A nanobody against an NAD(P)H dehydrogenase (quinone) from Alphaproteobacteria

Our starting design is a nanobody of 123 residues, modelled with all three CDR loops against a patch of helix, strand and loop on an NAD(P)H dehydrogenase (quinone) from Alphaproteobacteria.

Here is the target: MQHALIVAHPNPKSFVACLAVAYAEAAEALGHKTIMRDLYGMEFDPCLKADEIPSAAGYAPRPDVVSERALLADVDVFALFYPFWLNSPPGMLKGYLDRVFGYGFAYGKGRAGNEPLLVGRKLISFTASGTPSEWVRKSGAWEAVRTLFDEHVAAVCGLTVTDHIHFGSVVPGIRGDVVARHQESVRETVARQFGPH

And here is the nanobody: QVQLQESGGGLVQAGGSLRLSCAASGRSFGLLNIGWFRQAPGKEREFVTAISQSGANTNYADSVKGRFTISRDNAKNTAYLQMNSLKPEDTAVYYCAGSRISNARREDEYDYWGQGTQVTVSS

Backbone model:
């Protein structure tokens, strides 16, 4: 299997970036390939352009999107790593989905409208908040994010949602042993979801 | 983006040892696989060794296995190449490189490159 590790945090030493490194280690231990996509470090442009709308005259994906889609062409698992900011994904991640997971890659022209193009591929998400997980659930934010960014994204693209693991109470000063335990939880999830049964 | 700078090259006698460093400036070092390539005069640049983001996985070209050791220190944003039992055929410019792809061995799988450091092994 190949896994794309899509990391949406401006700090490459952030908690969610540390989870992506743990994921990579576990996937490689299974003999799988990984592709690290550090969106902020790449300075990915999150803004969809007018000529990237499929109905536009002269529609074509921009060169950066073409290159990204080529890199992702044989990916089996899309793994997302992001913080909840304002109880939702960072704008960088949403912009990446808008531009890369758009027409011609994630969905396309079918007989009765658009059809998904990523059928058989998987979506998995690892997220964090400073707010405790209980409060994220009580506010309705958990259900909203799962509905929009797991279920609806997957349905449009034809992806199978395998899991979404949220880590609450991730605040400045979090102890290193707590981070290590969360990293182990990510490694265990990778082994369970994608290892031999 | 990341910028890579090699150091520690020089002249050494056959059978000697040398340690190269690859210092990263910028921000993404811990999210990159780090590799070493070398280019001898008149030859194509060739893979030497690579190390994964966590350091858990390493691989080596057959020509250097058992003599060279790659390591990294993510706190210092630095990778190292320890070269032991050096031979005249190890003479080359050594390049540090960064890849987003696991188990990358080909030059075109590496996105970031240092400027190189000369290693010369005399007989």
């Amino acid at each position: 299997m190949q896994h794309a590790l899509i990391v949406a945090h401006p700090n490459p030493k952030s908690f969610v970036a540390c989870l992506a490194v743990a994921y990579a280690e576990a996937a490689e231990a299974l003999g799988h390939k990984t592709i690290m996509r550090d969106l902020y470090g790449m300075e990915f442009d999150p803004c969809l352009k007018a000529d990237e709308i499929p109905s536009a005259a002269g529609y074509a994906p921009r060169p950066d999107v073409v290159s990204e889609r080529a890199l992702l062409a044989d990916v089996d698992v899309f793994a997302l790593f992001y913080p909840f900011w304002l109880n939702s994904p960072p704008g960088m991640l949403k912009g990446y989905l808008d531009r890369v997971f758009g027409y011609g890659f994630a969905y396309g022209k079918g007989r009765a409208g658009n059809e998904p193009l990523l059928v058989g591929r998987k979506l998995i998400s690892f997220t964090a908040s400073g707010t405790p997980s209980e409060w994220v659930r009580k506010s309705g934010a958990w259900e909203a994010v799962r509905t929009l960014f797991d279920e609806h994204v997957a349905a449009v693209c034809g992806l199978t949602v395998t899991d979404h693991i949220h880590f609450g109470s991730v605040v400045p000063g979090i102890r290193g042993d707590v981070v290590a335990r969360h990293q182990e939880s990510v490694r265990e999830t990778v082994a369970r979801q994608f290892g031999p049964h | 983006q990341v910028q890579l700078q090699e150091s520690g090259g020089g002249l050494v006698q056959a059978g000697g040892s040398l340690r190269l460093s690859c210092a990263a400036s910028g921000r993404s070092f811990g999210l990159l696989n780090i590799g070493w390539f070398r280019q001898a005069p008149g030859k194509e640049r060739e893979f030497v060794t690579a190390i994964s983001q966590s350091g858990a996985n390493t691989n080596y070209a057959d020509s250097v296995k058992g003599r060279f050791t790659i390591s990294r220190d993510n706190a210092k944003n630095t990778a190292y190449l320890q070269m032991n039992s050096l031979k005249p055929e190890d003479t080359a410019v050594y390049y540090c490189a960064g890849s987003r792809i696991s188990n990358a061995r080909r030059e075109d799988e590496y996105d970031y490159w240092g400027q190189g450091t000369q290693v010369t092994v005399s007989s």

Numbering runs straight along each chain, with no antibody scheme. Every structure is computed, and the effect of every replacement is inferred from a prediction rather than measured.

In CDR1, the binder's S28 hydrogen-bonds to target D38, and its L31 rests against P12, M36 and D38. In CDR2, Q53, A56 and N57 meet a target helix at V21, E25 and E28. In CDR3, R100 and S102 pair backbone to backbone with a target strand at M36 and T34. We compare each design with the best so far, which we call the parent.

We begin with S52R in CDR2, where the serine only grazes target E28. Predicted binding after this replacement deteriorates sharply. The model cannot place the variant with confidence, so there are no new contacts to read. Arginine may simply be too long for this spot.

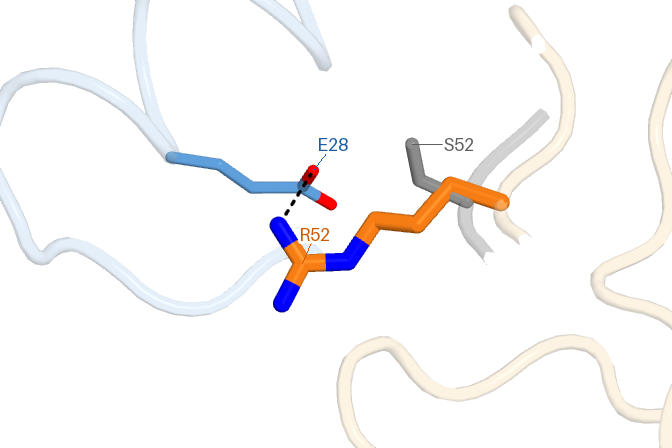
S52R beside target E28, with the old side chain gray, the new one orange and target residues blue. Dashes in these pictures mark polar contacts in a single prediction; the text counts only contacts that most of the models share.

S102R replaces a CDR3 serine that lies against target E28 and T34 and hydrogen-bonds to the T34 backbone. In this model, it appears to leave the binder much worse at binding. Again no reliable pose emerges. Plausibly, a small hydroxyl side chain fits between helix and strand where arginine cannot.

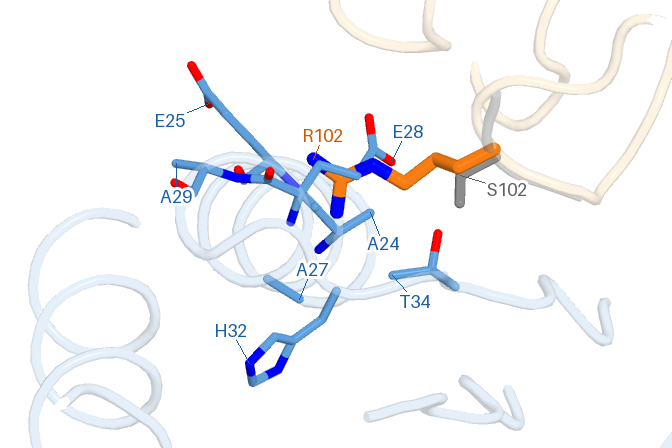
S102R laid onto the earlier design's pose, with target A24, E25, A27, E28, A29, H32 and T34.

Now take S52N, at the serine that grazes target E28. Its predicted binding is far weaker than the parent's. The asparagine does hydrogen-bond to E28, while the binder's Q1 shifts from target G41 to M42 and its I101 reaches K33. Those distant changes suggest that even modest growth here disturbs how the binder sits.

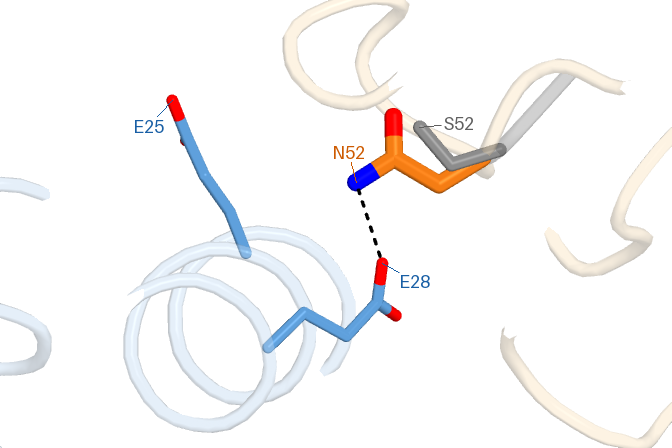
S52N with target E25 and E28.

I101F changes a CDR3 isoleucine that just brushes target T34. Computed binding remains comparable. The ring settles against target I35 and L71, and the binder's S54 backbone bonds to E25, but Q1 loses its bond to G41 and R100 its packing against R37. Gains and losses may cancel.

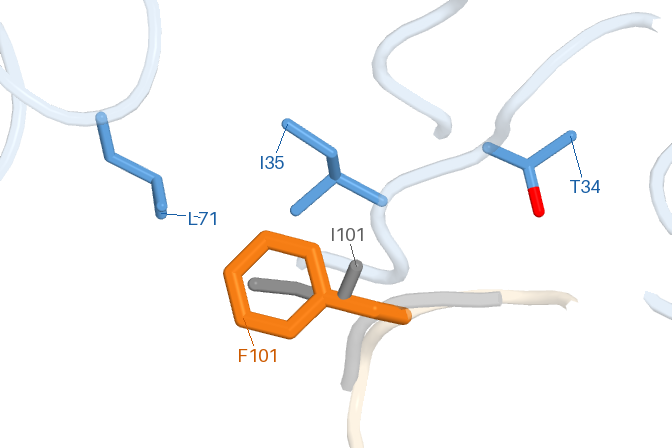
I101F with target T34, I35 and L71.

L31V shortens the CDR1 leucine resting on target P12, M36 and D38. The model suggests a much poorer binder and finds no dependable pose. Valine is also hydrophobic, but it may lack the reach to fill this site.

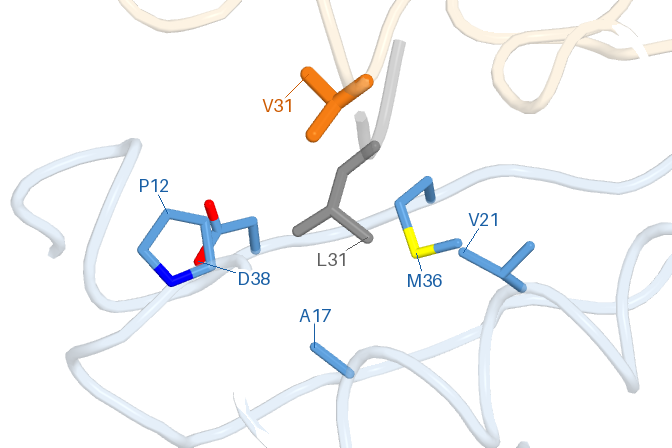
L31V with target P12, A17, V21, M36 and D38.

I101R returns to the isoleucine at the edge of target T34. Here the predicted binding is stronger than the parent's. The arginine lies against target I35, presumably through its aliphatic stem. Phenylalanine reached I35 too without a gain, so that contact alone does not explain the result. I101R becomes the parent.

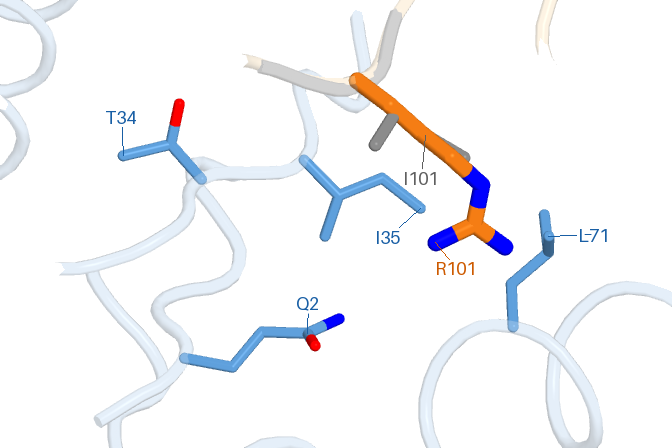
I101R with target Q2, T34, I35 and L71.

N57T replaces the CDR2 asparagine that hydrogen-bonds to target E28. Modelled binding stays about the same. Threonine makes only glancing contact with E28, so the bond seems dispensable, at least with a small polar substitute. We keep the asparagine.

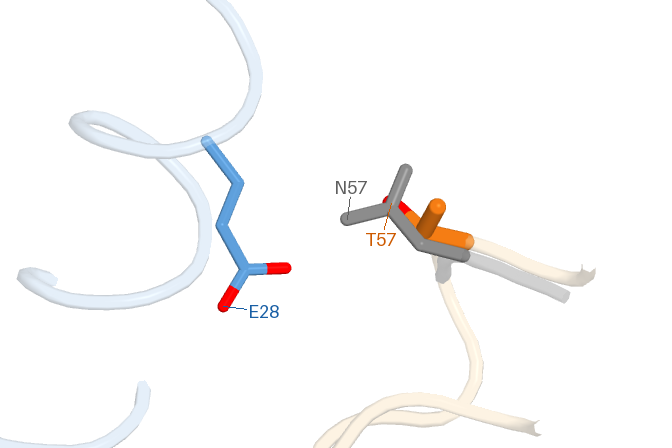
N57T with target E28.

R100S changes a CDR3 arginine that pairs with the target M36 backbone and, in this parent, leans on I35, M36, R37 and L71. In the model, it leaves the binder better at binding. Serine keeps the pairing and the packing on M36, and hydrogen-bonds to R37. The binder's R101 loses its packing on I35, and its N74 loses a backbone bond to K13. The likely benefit is removing a positive charge from beside the positive R37. The parent now carries R100S/I101R.

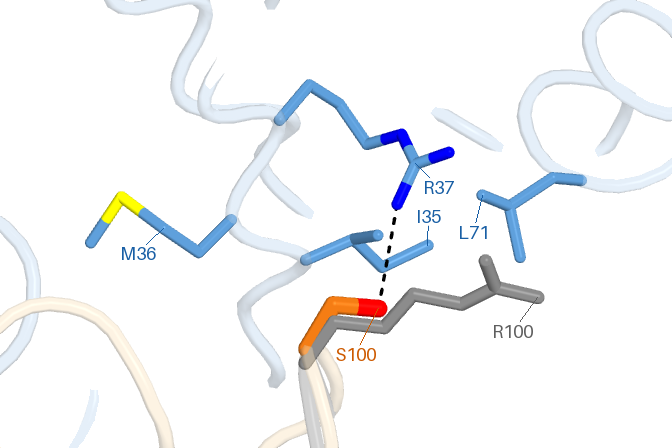
R100S with target I35, M36, R37 and L71.

On this parent we revisit L31V, with the leucine now touching target A17 as well as P12, M36 and D38. Predicted binding falls far below the parent's, once more without a trustworthy pose. The CDR3 replacements apparently cannot make up for a shorter side chain here.

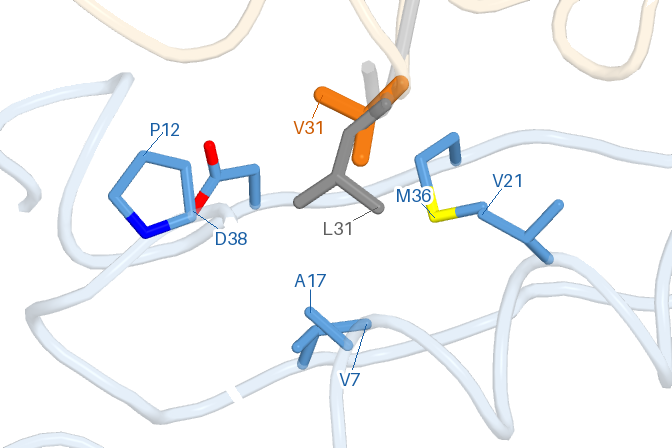
L31V with target V7, P12, A17, V21, M36 and D38.

We also revisit S52R, where the serine still only skims target E28. Computed binding deteriorates greatly. This time we can see arginine form a salt bridge with E28, but the binder loses the bonds from S28 to D38 and from N57 to E28, along with A56's contact with E25. An attractive charge pair seems a poor trade when the larger residue unsettles the surrounding interface.

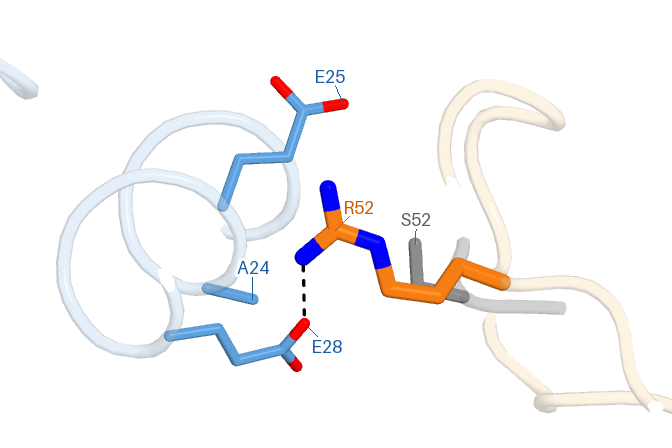
S52R with target A24, E25 and E28.

S100W replaces the serine that pairs with target M36 and hydrogen-bonds to R37. The model finds the binder no better or worse at binding. Tryptophan keeps the backbone pairing and spreads over M36, D38 and M42, giving up the bond to R37. That two such different neutral residues fare alike supports the idea that arginine's charge was the problem. Serine stays.

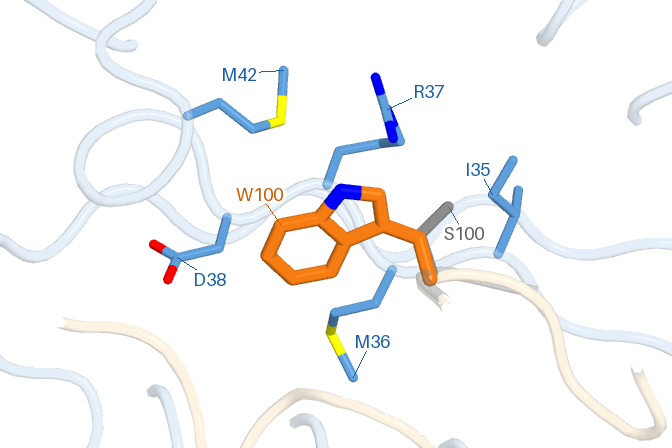
S100W with target I35, M36, R37, D38 and M42.

N33T changes a CDR1 residue with no lasting target contact. Predicted binding is on par with the parent's. Threonine also stays clear of the target, which probably explains the indifference, and the parent is unchanged.

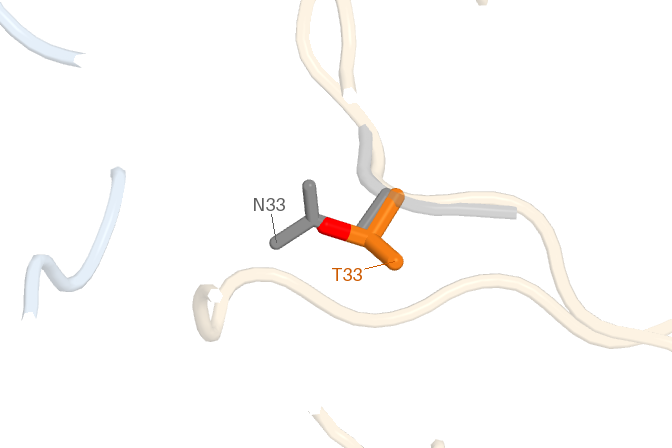
N33T, with no target residue close enough to be drawn.

N57L returns to the asparagine bonded to target E28. Modelled binding deteriorates. Leucine rests against E28 but cannot hydrogen-bond with it. Since threonine also gave up the bond at no evident cost, the likelier trouble is a bulky hydrophobic group beside a carboxylate that prefers polar surroundings.

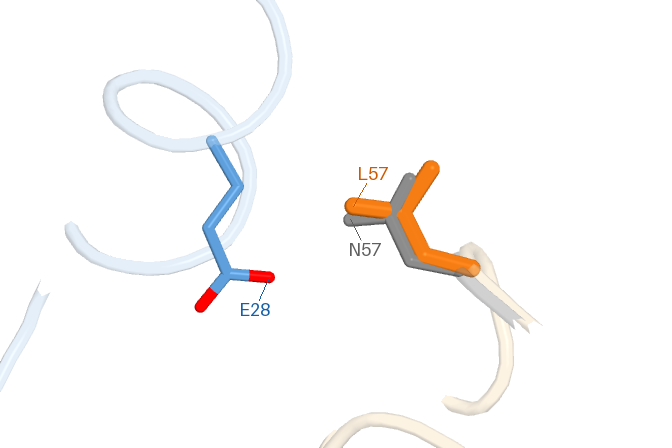
N57L with target E28.

R101F replaces an arginine that now only brushes target T34 and L71. In this model, the binder appears worse at binding. The ring packs against I35 and L71, and the binder's S100 gains a bond to the M36 backbone. So arginine comes out ahead of both hydrophobic residues tried here. Its charge or its tolerance of water may matter, but the contacts do not tell us.

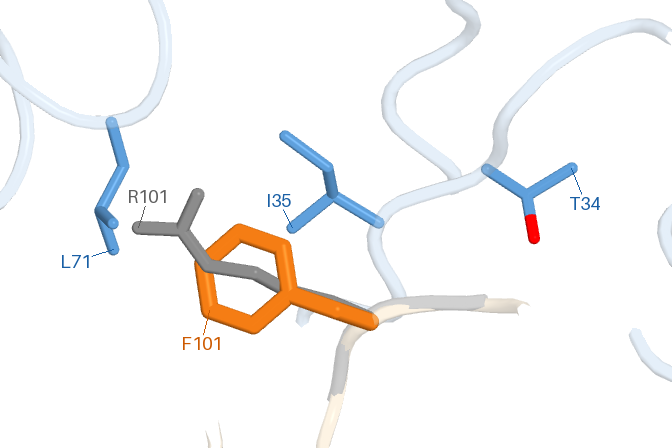
R101F with target T34, I35 and L71.

L31W enlarges the leucine seated among target P12, A17, M36 and D38. Its predicted binding is far weaker than the parent's. Tryptophan reaches V7 and leaves D38, while the binder's R27 gains a salt bridge to D38 and bonds to the H9 and P10 backbone. However, the binder's Q53, A56 and S102 lose their packing on V21, E25 and T34. The large ring probably levers CDR2 and CDR3 out of position.

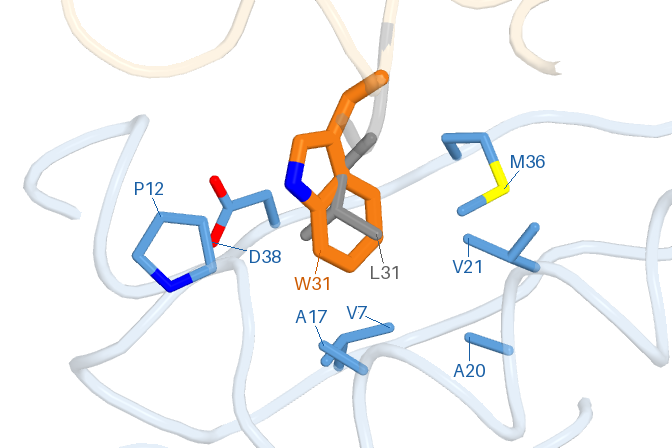
L31W with target V7, P12, A17, A20, V21, M36 and D38.

L31I swaps that same leucine, on target P12, A17, M36 and D38, for its isomer. Computed binding drops steeply. Isoleucine keeps M36 and D38 but loses P12 and A17, although the binder's R27 gains a bond to the P10 backbone. Like valine, it branches close to the backbone, which suggests that this site selects for shape as well as size.

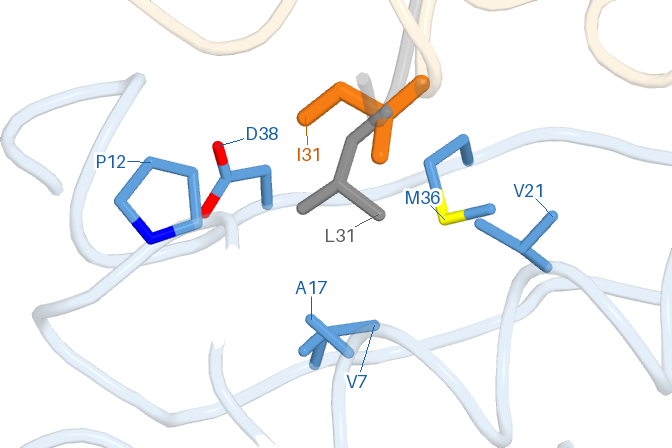
L31I with target V7, P12, A17, V21, M36 and D38.

G30K adds a side chain to a CDR1 glycine that lightly touches target V21. The model suggests a much poorer binder. Lysine lies against target P12 and K13, and the binder's R27 bonds to the P10 backbone, but its L31 loses A17. Crowding, a like charge near K13, or the loss of glycine's backbone freedom could each contribute.

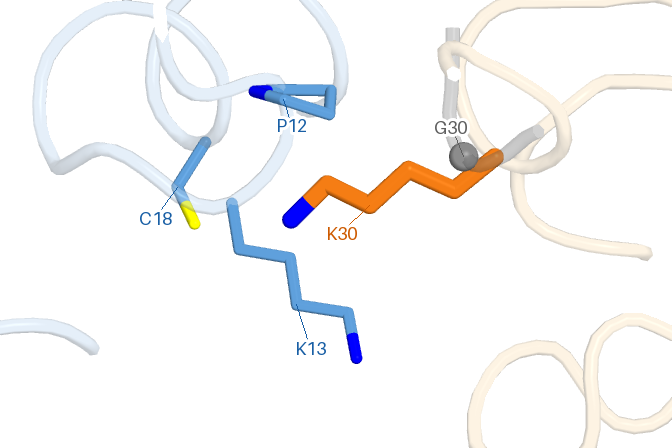
G30K with target P12, K13 and C18.

The best design overall is therefore R100S/I101R. It has a confidently modelled interface and is predicted to bind far better than the starting nanobody.

Its sequence is: QVQLQESGGGLVQAGGSLRLSCAASGRSFGLLNIGWFRQAPGKEREFVTAISQSGANTNYADSVKGRFTISRDNAKNTAYLQMNSLKPEDTAVYYCAGSSRSNARREDEYDYWGQGTQVTVSS

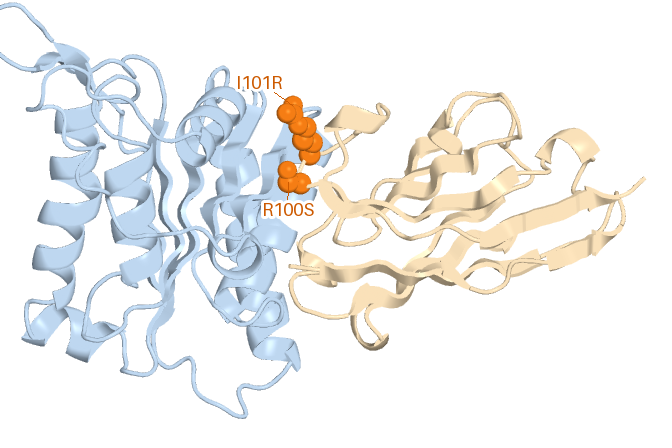
The final complex, with the target pale blue, the binder pale orange and the side chains that differ from the start as orange spheres.

So what does this target want? In CDR1, the predictions favor leucine at binder position 31, fitted among target P12, A17, M36 and D38. Shorter, larger and differently branched replacements all fare badly. They also favor glycine over lysine at 30. The binder's S28 bonds to D38 and its Q1 to G41, though neither was varied.

Along the target helix, where the binder's Q53 and A56 rest on V21 and E25, the predictions favor serine at 52 and a small polar residue, asparagine or threonine, at 57. Avoid enlarging 52 to reach E28, or putting leucine at 57.

Along the target strand, they favor backbone pairing with M36 and T34, a neutral residue at binder position 100, arginine at 101 and a small serine at 102. Avoid arginine at 100, beside target R37, and at 102, where room seems scarce. Throughout, a new contact counts for little in these predictions if it disturbs the existing fit.